Changes to a nanobody designed against WhiB

The target is the transcriptional regulator WhiB from Pseudonocardiaceae: MPAPESLHYGRLDAAGRFAEADPHQLHRQVESTVERGCRDAAPEEFFPADGTRFSREALLEERDRIDTLCRSCPVREECLAAALLRGEIYGGWGGLTQPDYQVVQRLWRQRKSDRAA

The starting nanobody, numbered sequentially along its chain like the target: QVQLQESGGGLVQAGGSLRLSCAASGSTSSIFMMGWYRQAPGKEREQVAGILKNGKTIYADSVKGRFTISRDNDTVYLQMNSLKPEDTAVYYCAAALPGGGFGGFGPEYWGQGTQVTVSS

Modelled complex:
Amino acid sequence: MPAPESLHYGRLDAAGRFAEADPHQLHRQVESTVERGCRDAAPEEFFPADGTRFSREALLEERDRIDTLCRSCPVREECLAAALLRGEIYGGWGGLTQPDYQVVQRLWRQRKSDRAA
Amino acid sequence: QVQLQESGGGLVQAGGSLRLSCAASGSTSSIFMMGWYRQAPGKEREQVAGILKNGKTIYADSVKGRFTISRDNDTVYLQMNSLKPEDTAVYYCAAALPGGGFGGFGPEYWGQGTQVTVSS
Repeated sequence: MPAPESLHYGRLDAAGRFAEADPHQLHRQVESTVERGCRDAAPEEFFPADGTRFSREALLEERDRIDTLCRSCPVREECLAAALLRGEIYGGWGGLTQPDYQVVQRLWRQRKSDRAA
Repeated sequence: QVQLQESGGGLVQAGGSLRLSCAASGSTSSIFMMGWYRQAPGKEREQVAGILKNGKTIYADSVKGRFTISRDNDTVYLQMNSLKPEDTAVYYCAAALPGGGFGGFGPEYWGQGTQVTVSS
């Protein structure tokens, strides 16, 4: 598991304001938002082949591709929060590549576990 | 419109096995992924396994090597072997349809859940 970067902590903090939200309601809000740059994207654009490993160069290219779709999305944070609340373990969500999502997901679970204690 | 019906839950001793089934009906041709999620009391829901329309499978690290997801037409199965007490949870079947891009690929349809209890 790669080490977290400032990108991951920033996205984790932004998603945190939805920690008490209903993930189904967030999902419906995302789905109904027409201003999403990803509306015509195929599912494969966010679900890389199983076992895919990203070199540093490939990860930077994937981040740029995802940014083209998600940078200006008005529900980007809601999309990420809904995925985290559902416990998604695969795919790219909320402007994150699949490997970046997995880092944020690990941090999310750690933060929730620490608060419960 | 998709309806999901789960079955196969129950009580089993640690080390045992269970097989969950989820039958999908209705407008099923547009489903791109079906999967299993679980939630134990006081814990967040987590995806356990998924299977895409093209046959690709996805597993949480906590279940790899013990659980197998498979698909036969519109029915999805979760074979759960070497069960541990920490696998105790309500297991939910879910289906994801293409919902117009990123974020819309989250599951829209859910079953009612089936209880799995693993005793030590």

All structures and binding effects here are model predictions and should not be taken as experimental results.

1. The first design combined Gly106Pro and Pro107Leu in the binder's CDR3. Gly106 had only grazed the target's His27, Arg86 and Trp93, while Pro107 rested against Arg86. In the prediction, the pair appeared to impair binding, so the starting design stayed. The model found no reliable placement for the binder. Shifting a proline along a loop may disturb its shape, but neither change could be blamed individually.

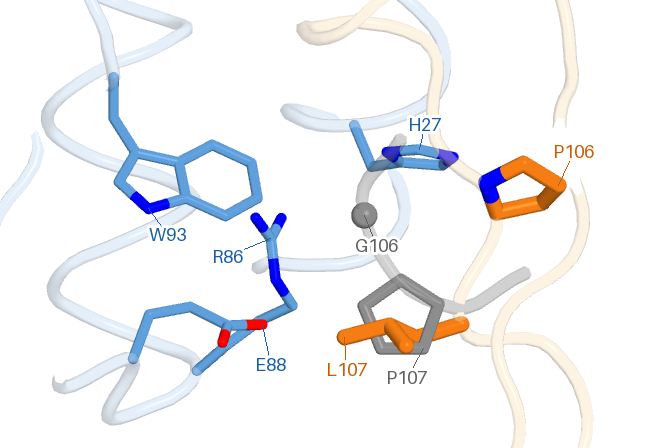
Gly106Pro and Pro107Leu near the target's His27, Arg86, Glu88 and Trp93, with old side chains gray, new ones orange and target residues blue. These views use one predicted model apiece and draw its polar contacts as dashes; the text counts only contacts that most of the models share.

2. Gly106Leu was tried alone, replacing the same glycine beside the target's His27, Arg86 and Trp93. This binder was predicted to stick far worse than the starting design and was dropped. Its position on the target was again uncertain. The site probably lacks room for a side chain, or needs a backbone bend that glycine makes most easily.

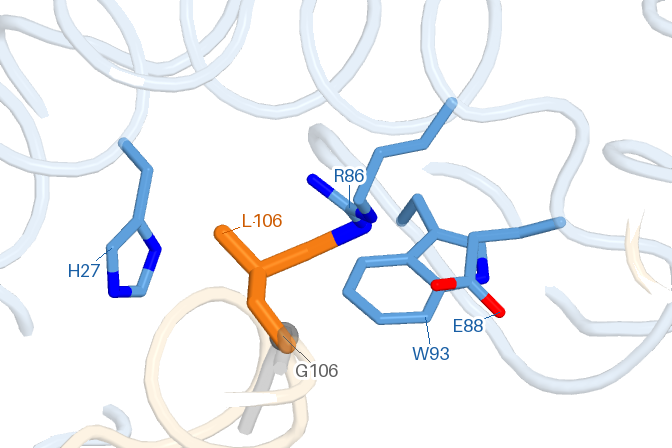
Gly106Leu with the target's His27, Arg86, Glu88 and Trp93.

3. Next came Gly104Ala, at a CDR3 glycine that brushed the target's Val30 and Arg36. Predicted affinity was neither clearly raised nor lowered, and the change was not kept. The alanine made only faint contact with the target's Cys38, so its methyl group seemed to fit without adding much.

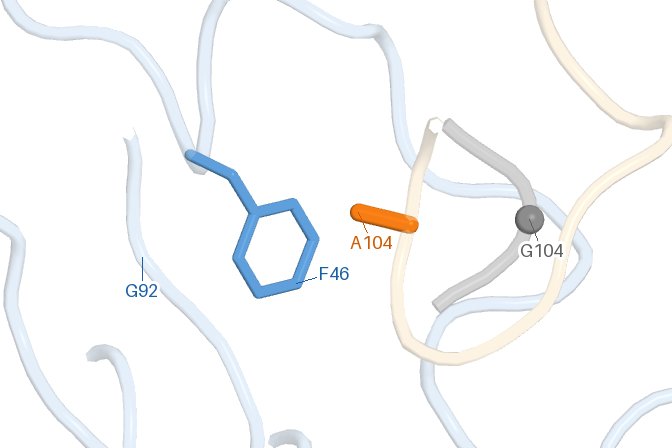
Gly104Ala with the target's Phe46 and Gly92, the old binder laid onto the new pose.

4. Phe102Asn replaced a CDR3 residue whose backbone hydrogen-bonded to the target's Arg36. The model indicated that affinity would probably increase, and this became the best design so far. Asn102 settled against the target's Phe46, Cys79, Gly92 and Trp93. The smaller side chain may have let the loop enter a space that the phenyl ring could not.

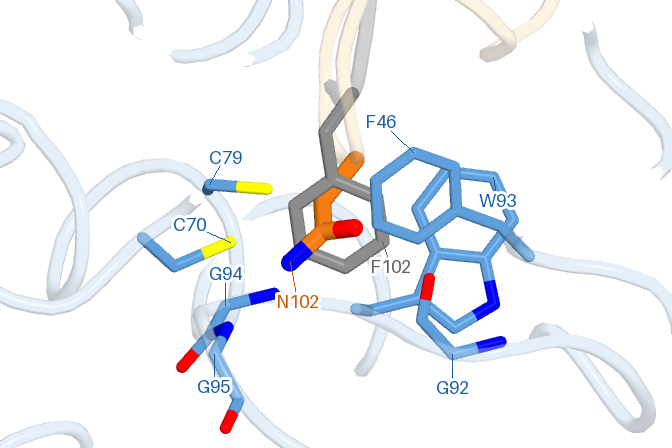
Phe102Asn among target residues including Phe46, Cys79, Gly92 and Trp93.

5. Gly101Met and Asn102Thr came together in CDR3. Gly101 had a backbone-to-backbone hydrogen bond with the target's Cys38, and Asn102 lay against Phe46, Cys79, Gly92 and Trp93. The computed call was that binding went down, and both were discarded. Met101 leaned on Cys38 without the hydrogen bond, and Thr102 kept only Trp93. Either loss could have been responsible.

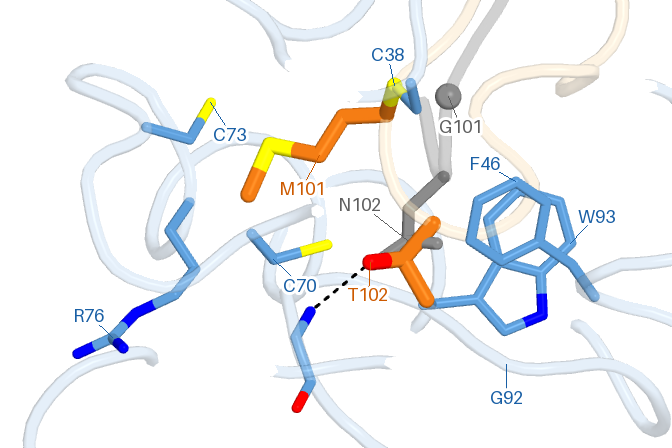
Gly101Met and Asn102Thr with target residues including Cys38, Phe46, Gly92 and Trp93.

6. Gly103Arg and Pro107Arg altered a CDR3 glycine whose backbone hydrogen-bonded to the target's His27 and the proline resting on Arg86. Compared with the best design so far, this binder showed a loss of predicted affinity and was set aside. Arg103 lay against the target's Trp93, while Arg107 just reached His27 and Glu31. The binder's Phe105 came away from the target's Pro43, Phe46 and Phe47, suggesting that the long, charged side chains had displaced a hydrophobic anchor.

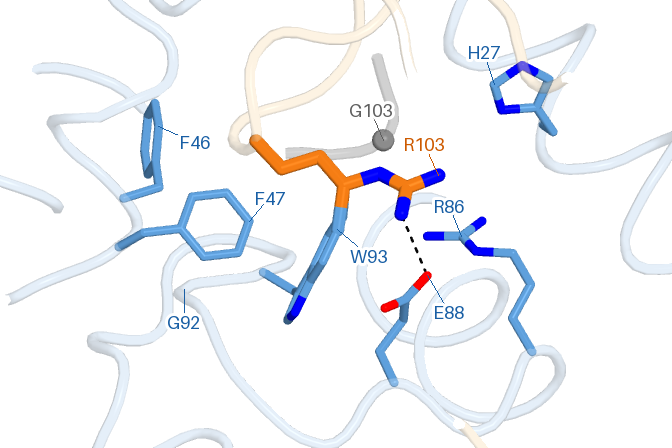
Gly103Arg with target residues including His27, Phe46, Phe47 and Trp93, the old binder laid onto the new pose.

7. Gly99Arg and Gly104Arg were also in CDR3. The backbone of Gly99 hydrogen-bonded to the target's Arg36, and Gly104 skimmed Val30, Glu31 and Arg36. The pair appeared to impair modelled binding severely and was not kept. Arg99 lay along the target's Asp40, Ala41 and Ala42, hydrogen-bonding to the backbone of Asp40 and Ala41, while Arg104 hardly met Glu31. However, the binder's Phe105 lost the target's Pro43, and its Trp110 lost His24. The new bonds apparently could not make up for poorer seating elsewhere.

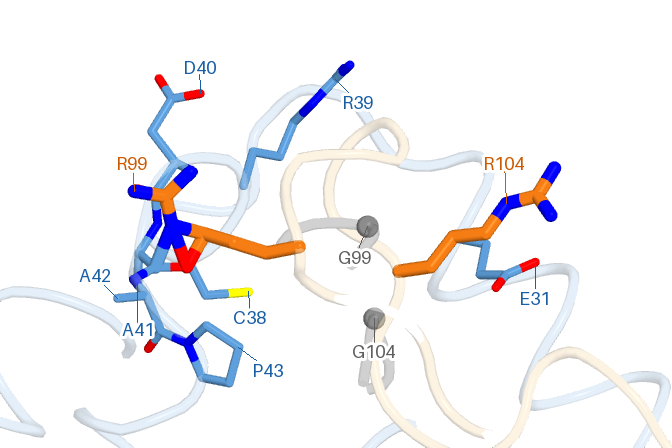
Gly99Arg and Gly104Arg with the target's Glu31 and the stretch from Cys38 to Pro43.

8. Gly104Ala returned, now alongside Asn102, with the glycine lightly touching the target's Val30, Glu31 and Arg36. This binder was expected to stick about as well as the best design so far, which stayed in place. Ala104 had only glancing contacts with the target's His27, Glu31 and Arg36, consistent with a tolerated but idle methyl group.

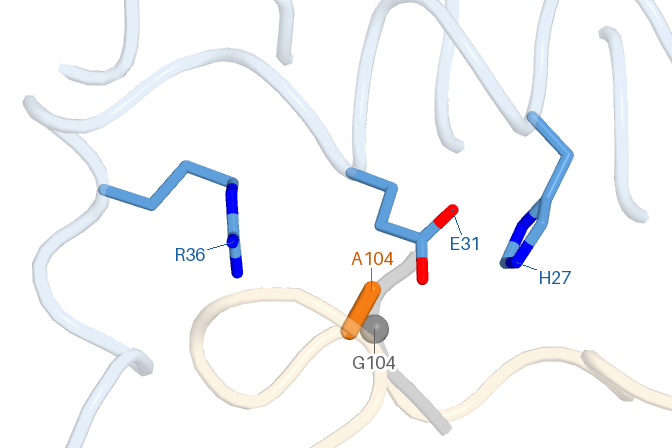
Gly104Ala with the target's His27, Glu31 and Arg36.

9. Gly104Ser and Gly106Phe replaced the glycines on either side of the binder's Phe105. The first grazed the target's Val30, Glu31 and Arg36, and the second His27, Arg86 and Trp93. Predicted affinity was sharply lowered, and the design was dropped. No dependable binding arrangement emerged. Bulk at 106 was a plausible cause, given the leucine result, although the serine's part was unknown.

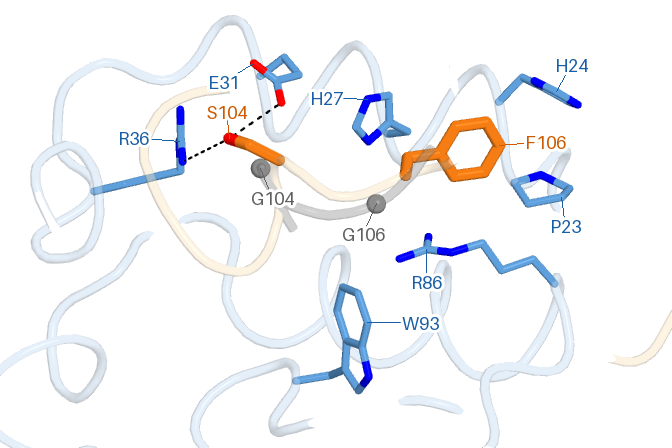
Gly104Ser and Gly106Phe with target residues including His27, Glu31, Arg36, Arg86 and Trp93.

10. Lys53Arg changed a CDR2 residue that had no consistent contact with the target. By the model, affinity would probably stay put, so the lysine remained. Arg53 did form a salt bridge with the target's Glu44. An ion pair may be worth little when it has to compete with water.

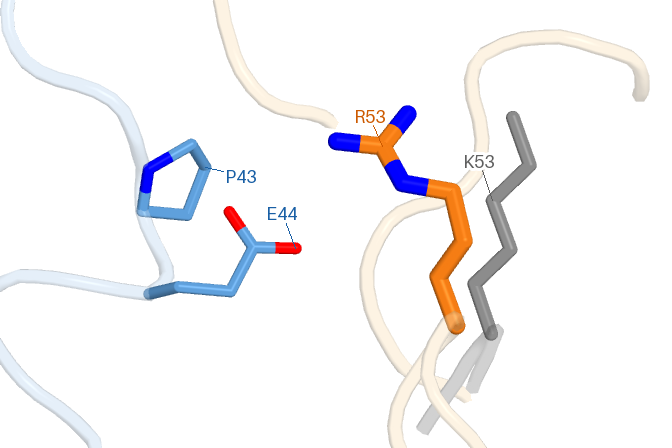
Lys53Arg with the target's Pro43 and Glu44.

11. Asn102Tyr and Gly106Asn replaced the asparagine nestled against the target's Phe46, Cys79, Gly92 and Trp93, and the glycine near His27, Arg86 and Trp93. The predicted call was that binding fell steeply, and neither was kept. The model could not place this binder with confidence. Both changes added bulk where smaller residues had done better, so either might have crowded the loop.

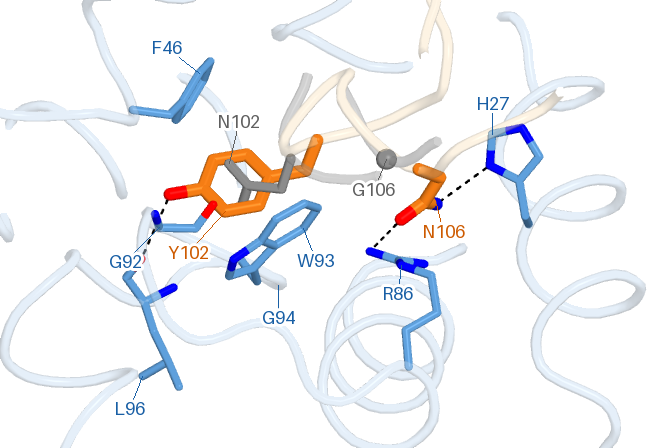
Asn102Tyr and Gly106Asn with target residues including His27, Phe46, Arg86, Gly92 and Trp93.

12. Gly100Ala changed a CDR3 residue whose backbone hydrogen-bonded to the target's Arg36. Compared with the best design so far, the binder showed essentially no change in computed affinity, and the alanine was not adopted. Ala100 made the same bond, which suggested that this position could accept a side chain without upsetting the backbone.

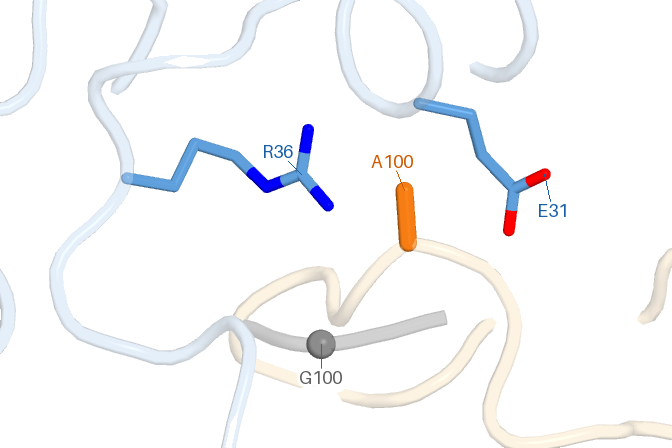
Gly100Ala with the target's Glu31 and Arg36, the old binder laid onto the new pose.

13. Pro107Val tested, on its own, the CDR3 proline lying against the target's Arg86. It appeared to impair predicted binding greatly, so the proline stayed. The binder no longer had a well-defined position on the target. Valine is similar in size and also nonpolar, so what went missing was probably the ring's restraint on the backbone.

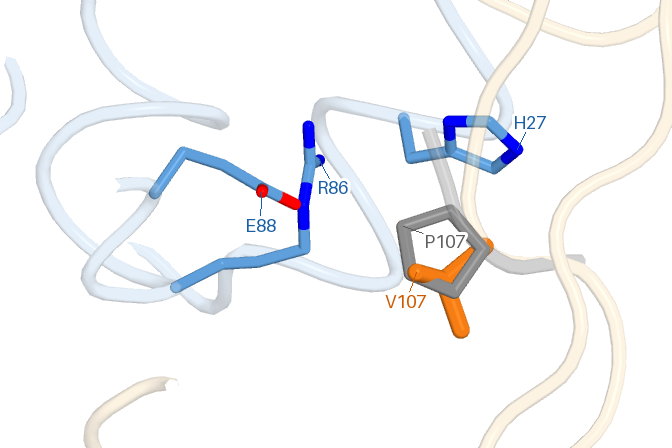
Pro107Val with the target's His27, Arg86 and Glu88.

14. Ser30Gly in CDR1 was paired with Ala96Lys at the base of CDR3, two positions without lasting target contacts. This binder was predicted to stick better than the best design so far and took its place. Gly30 still made no steady contact, while Lys96 formed a salt bridge with the target's Glu88 despite the nearby positive Arg86. The loop also resettled. The binder's Phe105 traded the target's Pro43 for Trp93, Pro107 moved from Arg86 to Glu31, and the Gly106 backbone hydrogen-bonded to His27. The binder's Glu108 also escaped the like charge of the target's Glu31. The lysine seemed the likelier contributor, but neither change was tested alone.

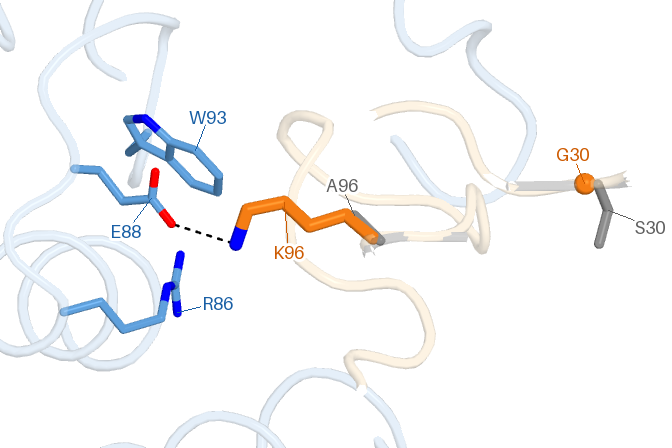
Ser30Gly and Ala96Lys, with the target's Arg86, Glu88 and Trp93.

15. Lys96His and Asn102Phe replaced the lysine paired with the target's Glu88 and the asparagine, which by now only brushed Cys38. Modelled affinity was greatly lowered, and both were rejected. His96 scarcely reached Glu88, and Phe102 skimmed the target's Glu31 and Ser32. The binder shifted, breaking the bond from its Gly106 to the target's His27. A shorter, mostly neutral histidine is a poor substitute in a salt bridge, though restoring Phe102 may also have hurt.

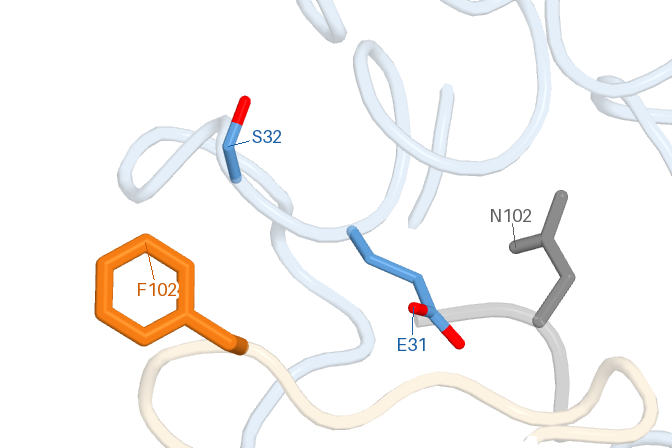
Asn102Phe with the target's Glu31 and Ser32, the old binder laid onto the new pose.

16. Gly100Tyr came with Gly104Ala in CDR3. At this point Gly100 grazed the target's Arg39 and Asp40, and Gly104 grazed His27 and Trp93. The prediction was that affinity would probably increase, and this became the best design so far. Tyr100 lay against the target's Arg39, a favorable kind of partner for an aromatic ring. Ala104 nestled against the target's Phe46, and its backbone hydrogen-bonded to Arg36 and to the backbone of Cys38 and Ala41. In CDR2, the binder's Leu52 gained contact with the target's Tyr90. Alanine had been neutral twice before, so the gain may have come from the tyrosine, the pairing, or alanine in this newer background.

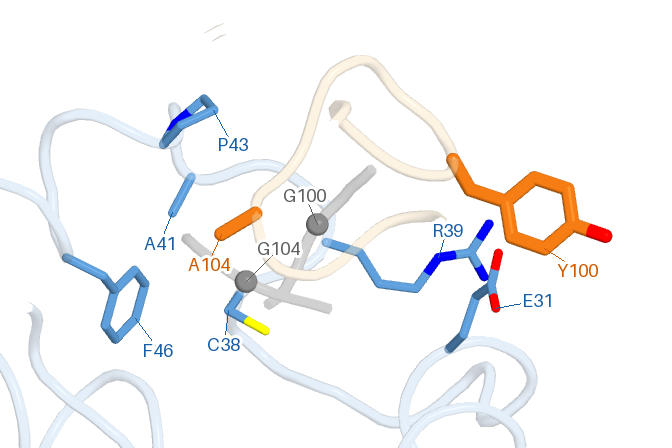
Gly100Tyr and Gly104Ala with target residues including Cys38, Arg39, Ala41 and Phe46, the old binder laid onto the new pose.

17. Tyr100Ser and Pro107Tyr replaced the CDR3 residues resting on the target's Arg39 and Glu31, respectively. The computed call was that binding went far down, and the design was discarded. Ser100 hardly reached Arg39, although Tyr107 still met Glu31. The binder's Ala104 lost its bond to the target's Arg36, Phe105 left Phe47, and Leu52 slid from Tyr90 to Phe47. Losing the proline had been costly before, so this result could not establish the value of Tyr100.

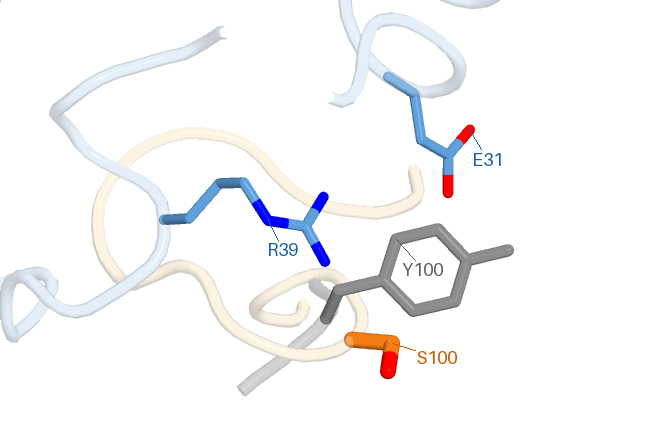
Tyr100Ser with the target's Glu31 and Arg39.

18. Ala104Asp changed the CDR3 alanine that sat against the target's Phe46 and hydrogen-bonded through its backbone to Arg36, Cys38 and Ala41. Compared with the best design so far, this binder showed a large loss of predicted affinity and was not kept. Asp104 lost those interactions and merely brushed the target's His27, Val30 and Arg36, while the binder's Leu52 left Tyr90. A carboxylate was probably too costly to bury beside Phe46.

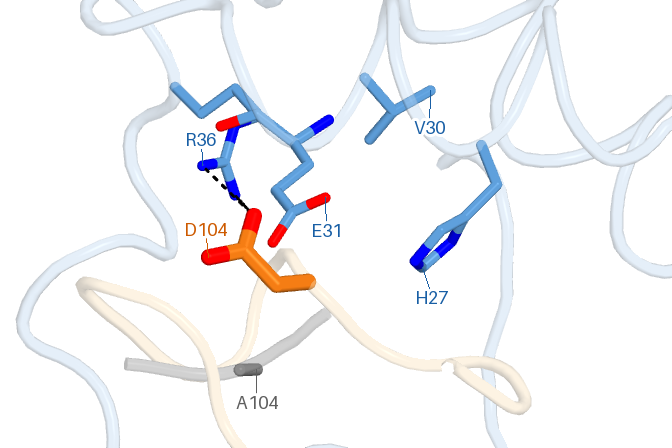
Ala104Asp with the target's His27, Val30, Glu31 and Arg36, the old binder laid onto the new pose.

The best design overall was design 16, carrying Ser30Gly, Ala96Lys, Gly100Tyr, Phe102Asn and Gly104Ala. It was predicted to bind far better than the starting nanobody, with a confidently modelled interface.

Its sequence: QVQLQESGGGLVQAGGSLRLSCAASGSTSGIFMMGWYRQAPGKEREQVAGILKNGKTIYADSVKGRFTISRDNDTVYLQMNSLKPEDTAVYYCAAKLPGYGNGAFGPEYWGQGTQVTVSS

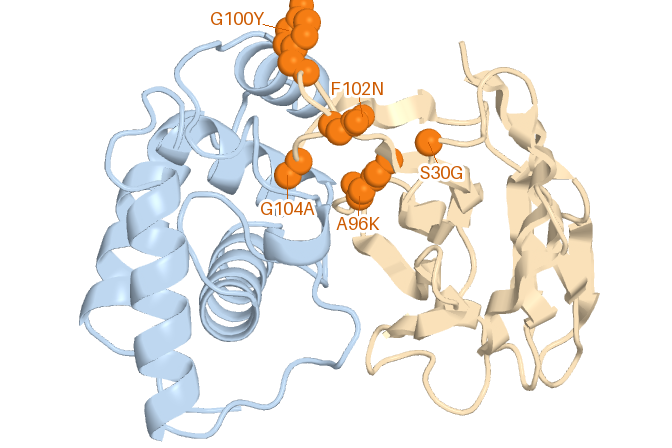
The whole final complex, with the target pale blue, the binder pale orange and side chains that differ from the start as orange spheres.

The predictions favored a binder whose CDR3 set an aromatic side chain, Phe105, against the target's Cys38, Phe46, Phe47 and Trp93, with small residues around it. The binder's Gly103 and Ala104 supplied backbone hydrogen bonds to the target's Arg36 to Ala41 stretch, and Gly106 supplied one to His27. Position 107 did best as proline, and at 102 asparagine beat phenylalanine, although its early contacts did not persist. The favored combination also had a positive residue at 96 for the target's Glu88 and an aromatic one at 100 for Arg39, neither tested in isolation.

Outside CDR3, the modelled interface relied on positions that were never varied. The binder's Phe32, Met33, Leu52 and Ile58 gave hydrophobic cover to the target's Pro43, Phe47, Ile89 and Tyr90. In the framework, Tyr37 hydrogen-bonded to the target's Glu88 and Gln47 to the backbone of Gly87 and Ile89, while Glu44 and Glu46 paired with the target's Lys112 and Arg109.

The predictions argued against replacing the binder's Gly106 or Pro107, putting a charge at 104, or adding arginines to the glycine-rich part of CDR3. New contacts did not pay off when they came at the cost of the loop's fit against the target.